# Antibody Fv variants against human RBM26

An arginine in a loop of human RNA-binding protein 26 (RBM26) was the most distinctive residue of this site. The starting antibody Fv met it with a glutamate and with aromatic rings, but also placed an arginine of its own nearby. All structures and binding outcomes here came from computation, and none was measured.

Target sequence: TKLELRKVPPELNNISKLNEHFSRFGTLVNLQVAYNGDPEGALIQFATYEEAKKAISSTEAVLNNRFIKVYWHRE

Starting design: VH: QVQLQESGAGLVKPSETLSLTCGVAGGSFSNYYWSWIRQPPGKGLEWIGEIYHSGSTNYNPSLKSRVTISVDTSKSQFSLKLSSVTAADTAVYYCARSPFYSWTDTRWFDYWGQGTLVTVSS VL: DIQMTQSPSILSASVGDRVTITCRASQSIDSWLAWYQQKPGKAPTLVIYDASSLESGVPSRFSGTESGTEFTLTISSLQPDDFATYYCQQYDWYPLTFGQGTKLEIK

Here is the predicted structure of the unmutated complex.
């Protein structure tokens, strides 16, 4: 249910901006900016797998930047 | 399979606006970025900017103040306007396509139009 | 901006030669690099994507390799159809940028 972002510009890597994009796919239960000490990283957790799958399968660029990477989070 | 065709005036006067349209045939318009790229005669390639079918744009910062790219999905077309042109804007202008998926870097240009020369001259 | 520097600018070679063209990125771009071939009066056409993957329909004599920020296009046995200008292009970050080109000419 968790997605990991990479290459988020640090000035846009904040809760408000990321919530604006990702909340349209479902209910966010966890949102961490600067994830794992990476100022360009973030963790997005949805309430359900189907919401997370919808988000990662989206053809809409995160923050209008198609080079921001979205991955399934590996524990 | 997919074909891209540039059209528009080949001669533009200095200080006026260069205007081009790219028609897209033989494929889906959705889920691709549509770019304009130019090449001055005898020189290399410069990416001008791109548009998604939603209307979202990204422009080369070197040109951003003068560039507008727009899309008409009902006609499968996208367009370029470059304002306040000078002789330095003389180039062959190409339209090109890039695939997009949020989890991969498939962002090369897989299809290009034939190119159209635009000359900026009095 | 990520600058892409190609060398050489002009390469003279004969049919049958093995040739290499180099492209250096000003910063790490992972494998996000494409090679294009362009003939006079024509649009560029894709040869290699993701640094080393051969585009469908491109002859197997073309190959690409990478080491750090250096990327190499190799043609193992040059054919008459291969005389053209070659460009690298990075797609790691905005703005998308191209190398300045390498013109491959008949010796």
């Amino acid at each position: 249910t968790k997605l990991e972002l990479r290459k988020v510009p640090p000035e846009l890597n904040n809760i408000s901006k990321l919530n604006e994009h990702f909340s349209r796919f479902g209910t966010l239960v966890n949102l961490q900016v600067a994830y794992n000490g990476d100022p360009e990283g973030a963790l997005i957790q949805f309430a359900t797998y189907e919401e997370a799958k919808k988000a990662i399968s989206s053809t809409e660029a995160v923050l209008n930047n198609r080079f921001i990477k979205v991955y399934w989070h590996r524990e | 399979q997919v074909q891209l065709q540039e059209s528009g005036a080949g001669l533009v006067k200095p200080s006026e606006t260069l205007s081009l349209t790219c028609g897209v045939a033989g494929g889906s318009f959705s889920n691709y970025y549509w770019s304009w790229i130019r090449q001055p005669p005898g020189k290399g390639l410069e990416w001008i900017g791109e548009i998604y079918h939603s209307g979202s744009t990204n422009y080369n910062p070197s040109l951003k103040s003068r560039v507008t790219i727009s899309v008409d999905t009902s006609k499968s077309q996208f367009s370029l306007k470059l304002s306040s042109v000078t002789a330095a804007d003389t180039a062959v202008y190409y339209c090109a396509r890039s695939p997009f998926y949020s989890w991969t870097d498939t962002r090369w240009f897989d299809y290009w139009g034939q190119g159209t020369l635009v000359t900026v001259s009095s | 901006d990520i600058q892409m520097t190609q060398s050489p600018s002009i390469l003279s070679a004969s049919v049958g030669d093995r040739v290499t063209i180099t492209c250096r990125a000003s910063q790490s771009i992972d494998s996000w690099l494409a090679w294009y071939q362009q003939k006079p009066g024509k649009a560029p056409t894709l040869v290699i994507y993701d640094a080393s993957s051969l585009e469908s329909g491109v002859p197997s004599r073309f190959s690409g390799t990478e080491s750090g920020t250096e990327f190499t296009l190799t043609i193992s046995s040059l054919q008459p159809d291969d005389f053209a200008t070659y460009y690298c292009q990075q797609y790691d970050w905005y703005p998308l940028t191209f190398g300045q080109g390498t013109k491959l000419e008949i010796k």

Binder residues carry HC or LC for the heavy or light chain, and unprefixed residues belong to the target. Numbering is sequential along each chain.

At the start, target R66 formed a salt bridge with HC E50 and lay against HC Y33, HC F100 and HC R107. CDR-L3 covered neighboring F67, while CDR-H1 and CDR-H2 supplied hydrogen bonds around T59 and N64.

## Trial 1: LC D92->E

In CDR-L3, LC D92 held target K7 through a salt bridge and a backbone hydrogen bond. The predicted effect of lengthening it to glutamate was unfavorable for binding, so the starting sequence remained the working design. The glutamate could not be placed reliably. Since the charge was unchanged, the shorter reach of aspartate may have suited K7 better.

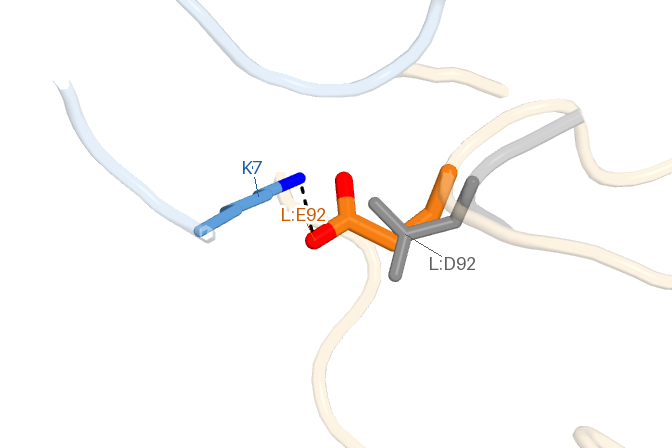
LC D92->E is shown beside target K7, with the old side chain gray, the new one orange and the target blue. These views use one predicted model apiece and draw its polar contacts as dashes; a bond that most other predictions lack is treated as absent in the text.

## Trial 2: HC F100->D

The ring of HC F100, in CDR-H3, rested against target T59, A61 and R66. The aspartate variant was predicted to bind about as well as the working design and was not kept.

Aspartate found no lasting partner, and the binder shifted. HC S98 and the HC P99 backbone gained hydrogen bonds to R66, and HC Y101 met T59, while HC N31 and HC Y52 lost their bonds to T59. The new contacts may have compensated for the missing ring.

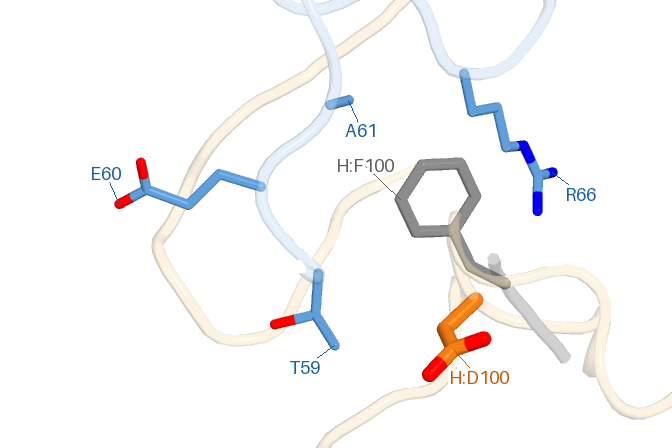
HC F100->D is shown with target T59, E60, A61 and R66.

## Trial 3: HC W103->Y

HC W103, further along CDR-H3, only grazed target I56 and V70. With tyrosine in its place, the binder was expected to grip the target far more tightly, and this variant became the working design.

Tyrosine settled among I56, S58, E60, A61, V62 and V70, hydrogen bonding to H21 and the E60 backbone. Nearby, HC T104 reached Y71, and HC T106 contacted F67 and bonded to K69. The HC D105 salt bridge to K69 disappeared, as did bonds from HC S102 and HC R107 to the target backbone. The smaller ring probably fitted a recess that tryptophan could not enter, with its hydroxyl providing a polar anchor.

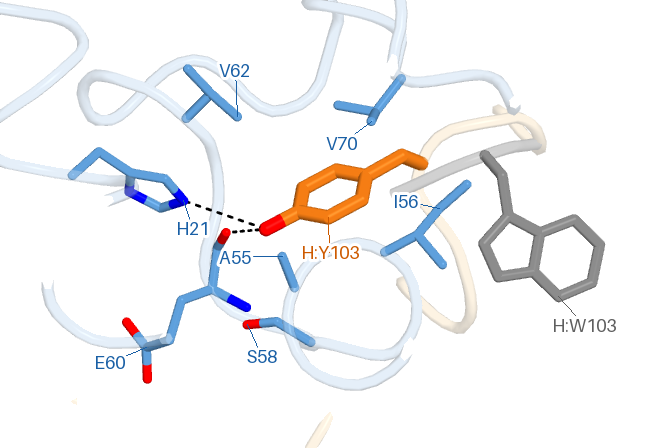
HC W103->Y is shown among target H21, A55, I56, S58, E60, V62 and V70.

## Trial 4: HC Y103->R

This mutation put arginine in place of the tyrosine lodged among target I56, V62 and V70. In predicted binding, it was a large step backward from the working design.

Arginine hydrogen bonded to S58 and to the backbones of A55, S58, E60 and V70, but no longer packed against I56, E60 or A61. Those bonds probably could not repay the cost of losing the ring and partly burying a charge.

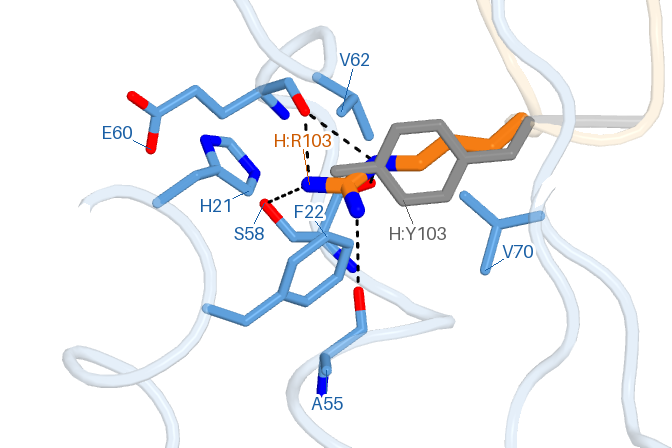
HC Y103->R is shown among target H21, F22, A55, S58, E60, V62 and V70.

## Trial 5: HC R107->P

In the working design, HC R107 of CDR-H3 made only glancing contact with target R66. The modelled interface after mutation to proline was far less stable.

Proline lay against R66 and F67, and hydrogen bonds appeared from HC S98 to R66 and from the HC D105 backbone to K69. However, HC T106 lost its contact with F67 and its bond to K69. Proline restricts the backbone and may have forced an awkward shape on the loop.

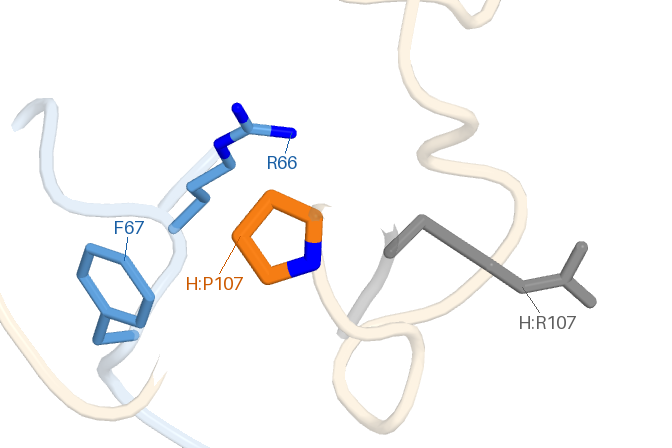
HC R107->P is shown with target R66 and F67.

## Trial 6: HC R107->Q

Glutamine removed the charge of HC R107, at the edge of target R66, while keeping a long polar side chain. The computed effect on binding was unfavorable, and arginine stayed.

Glutamine scarcely reached R66 either, and the bond from HC T106 to K69 was lost. The contacts explain little here, but removing a positive charge near R66 was evidently not enough to help.

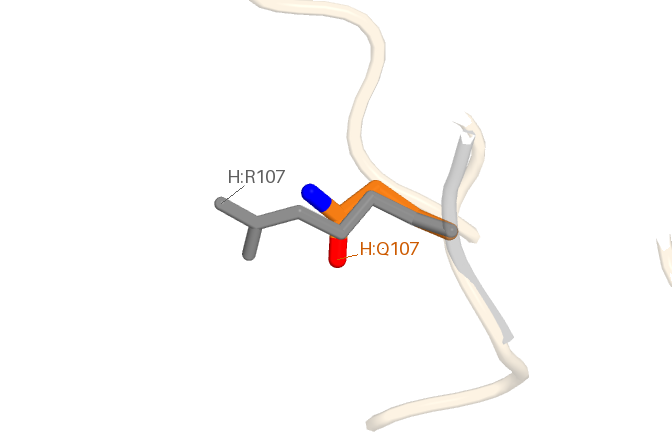
HC R107->Q is shown with no target residue close enough to be drawn.

## Trial 7: HC R107->G

Glycine removed the HC R107 side chain that had brushed target R66. This variant was predicted to bind more avidly than the working design, and the mutation was carried forward with HC Y103.

Glycine itself hardly touched R66 or F67. Around it, HC S98 and HC T106 gained hydrogen bonds to R66, and the HC Y103 backbone bonded to K69. Extra room or backbone freedom probably let the loop settle around R66. The bond from HC T106 to K69 vanished with proline, glutamine and glycine alike, so its loss cannot explain their different outcomes.

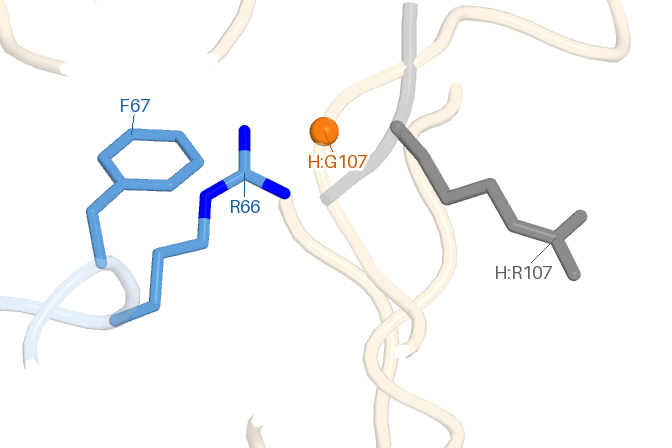
HC R107->G is shown with target R66 and F67.

## Trial 8: LC W93->L

LC W93, in CDR-L3, spread across target K7, P9, N65, F67 and I68. Once it became leucine, the binder was expected to hold on about as tightly as before, and the working design was unchanged.

Leucine kept only faint contact with F67. LC D30 gained a salt bridge to K7, and HC Y103 and HC T104 packed against K69, although backbone bonds from the binder to both lysines were lost. Either the gains offset the losses or the broad tryptophan contact had contributed little.

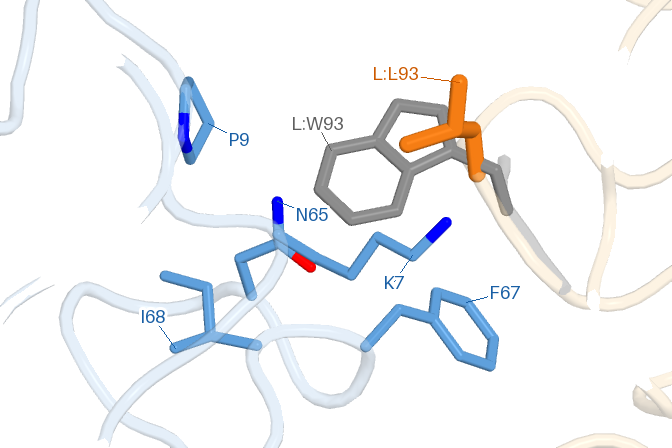
LC W93->L is shown with target K7, P9, N65, F67 and I68.

## Trial 9: LC W93->K

Lysine replaced the same tryptophan, bringing a flexible positive side chain to the patch around target K7 and F67. For predicted binding, this was neither a gain nor a loss, and it was not kept.

Lysine formed a salt bridge with E40, and LC D30 again paired with K7. The new charge pairs may have balanced the lost ring contacts and the bonds that HC Y103 gave up to H21 and K69.

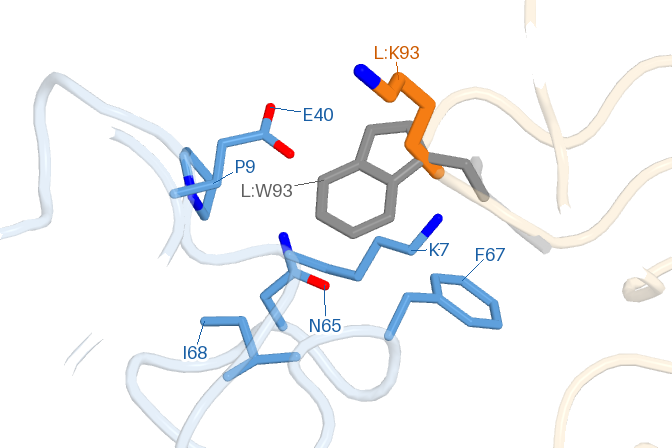
LC W93->K is shown with target K7, P9, E40, N65, F67 and I68.

## Trial 10: LC W93->H

Histidine offered a smaller, more polar ring where LC W93 had covered target P9, F67 and their neighbors. The modelled interface was about as stable as before, so tryptophan remained.

Histidine hydrogen bonded to E40. Elsewhere, HC N58 gained a bond to N64, while those from HC N31 to T59 and from HC Y103 to H21 disappeared. This appeared to be another even exchange.

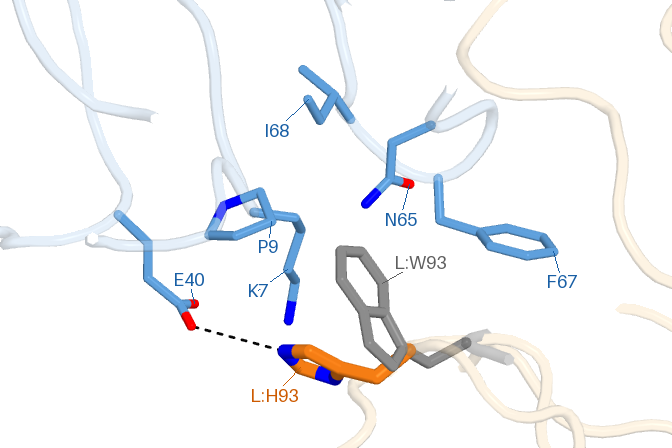
LC W93->H is shown with target K7, P9, E40, N65, F67 and I68.

## Trial 11: LC W93->R

Arginine took the place of the LC W93 ring lying on target K7, P9, N65, F67 and I68. The predicted effect was slightly favorable for binding, and the mutation joined the working design.

Arginine formed a salt bridge with E40, despite sitting near the like charge of K7. LC D30 paired with K7, LC D92 traded its backbone bond to K7 for packing, and HC Y103 lost its bond to H21. The guanidinium group may have met E40 with better geometry than lysine did, but the contacts do not clearly explain so small a difference.

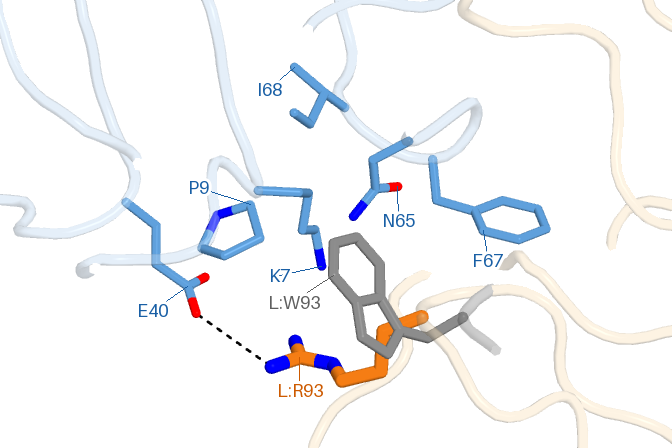
LC W93->R is shown with target K7, P9, E40, N65, F67 and I68.

## Trial 12: HC P99->Q

HC P99, early in CDR-H3, had only marginal contact with target R66. The glutamine variant was predicted to bind far less avidly than the working design.

Its backbone bonded to R66, and other parts of the loop backbone bonded to K69 and V70. Meanwhile, HC F100 lost its packing against T59 and E60, as did HC N31 against T59. Proline probably mattered because it held the loop in shape.

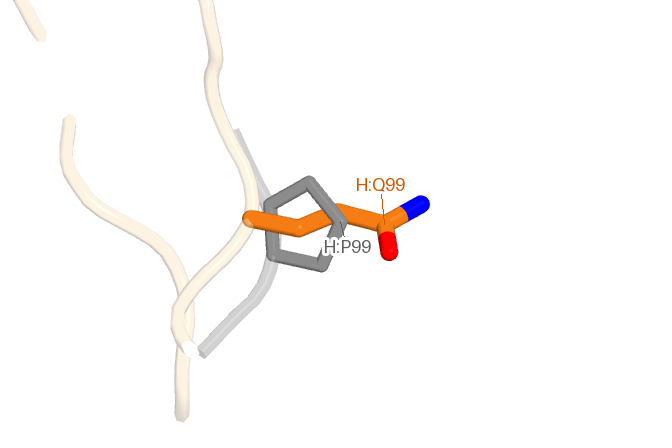
HC P99->Q is shown with no target residue near enough to appear.

## Trial 13: HC S98->F

HC S98, at the base of CDR-H3, hydrogen bonded to target R66. With phenylalanine there, the binder was expected to grip far more loosely than the working design.

The ring lay against R66 but could not replace the hydrogen bond, and heavy-chain packing thinned at T59, E60 and A61. Its bulk likely crowded the space around R66 and displaced neighboring residues.

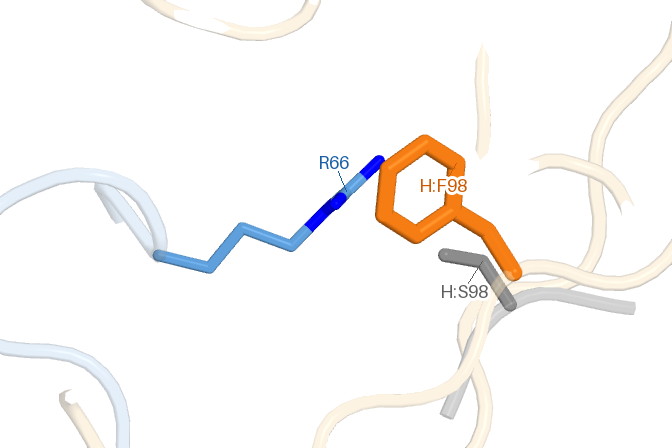
HC S98->F is shown beside target R66.

## Trial 14: HC Y103->E

HC Y103 now contacted target I56, E60, A61, V62, K69 and V70, with hydrogen bonds to the E60 backbone and, through its own backbone, to K69. In computed binding, glutamate was a large step backward.

It made no persistent contact with the target. HC S102 picked up I56 and S57, but HC S98 lost its bond to R66 and HC F100 left T59. A carboxylate was probably ill suited to a recess lined with nonpolar side chains and backbone carbonyls.

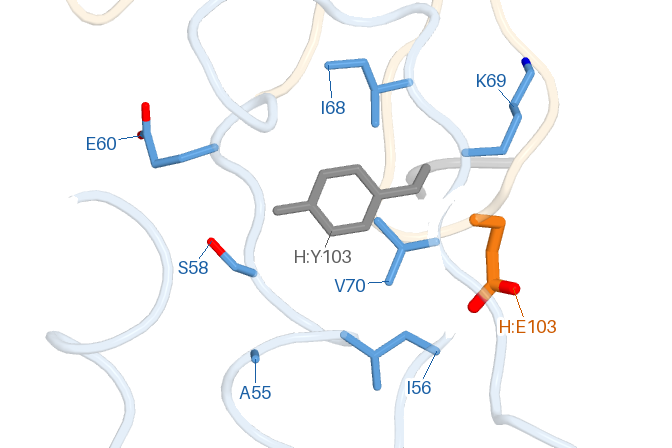
HC Y103->E is shown with target A55, I56, S58, E60, I68, K69 and V70.

## Final design: HC W103->Y / HC R107->G / LC W93->R

The best design overall was the working design from trial 11. It was predicted to bind far better than the start, and its interface was modelled with confidence.

Final design: VH: QVQLQESGAGLVKPSETLSLTCGVAGGSFSNYYWSWIRQPPGKGLEWIGEIYHSGSTNYNPSLKSRVTISVDTSKSQFSLKLSSVTAADTAVYYCARSPFYSYTDTGWFDYWGQGTLVTVSS VL: DIQMTQSPSILSASVGDRVTITCRASQSIDSWLAWYQQKPGKAPTLVIYDASSLESGVPSRFSGTESGTEFTLTISSLQPDDFATYYCQQYDRYPLTFGQGTKLEIK

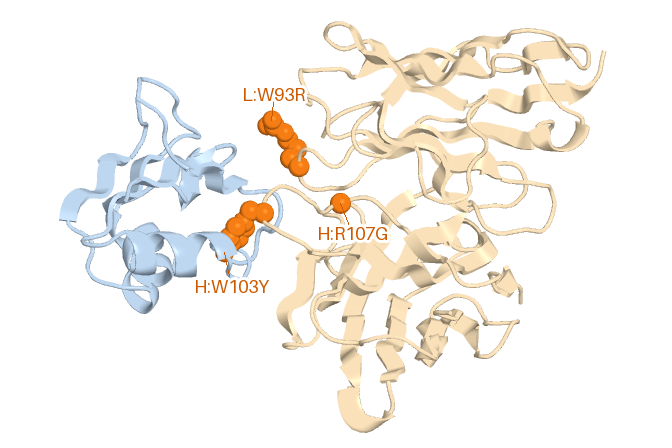
The final complex is shown with the target pale blue, the binder pale orange and the side chains that differ from the start as orange spheres.

## What RBM26 wants from a binder

The predictions most strongly favored tyrosine at HC 103, packed among target I56, A61, V62 and V70 and bonded to the E60 backbone. Around R66, they favored a small hydrogen-bonding serine at HC 98, proline at HC 99 and glycine at HC 107. HC E50 and HC Y33 on R66, and LC Y94 and LC L96 on F67, were present in both the starting and final interfaces but were never varied.

Near K7, the predictions preferred aspartate to glutamate at LC 92. LC 93 was tolerant, with a slight preference for arginine facing E40, and HC 100 accepted aspartate with a shift in pose. They argued against tryptophan or a charged residue at HC 103, a bulky ring at HC 98, glutamine at HC 99, and proline or glutamine at HC 107.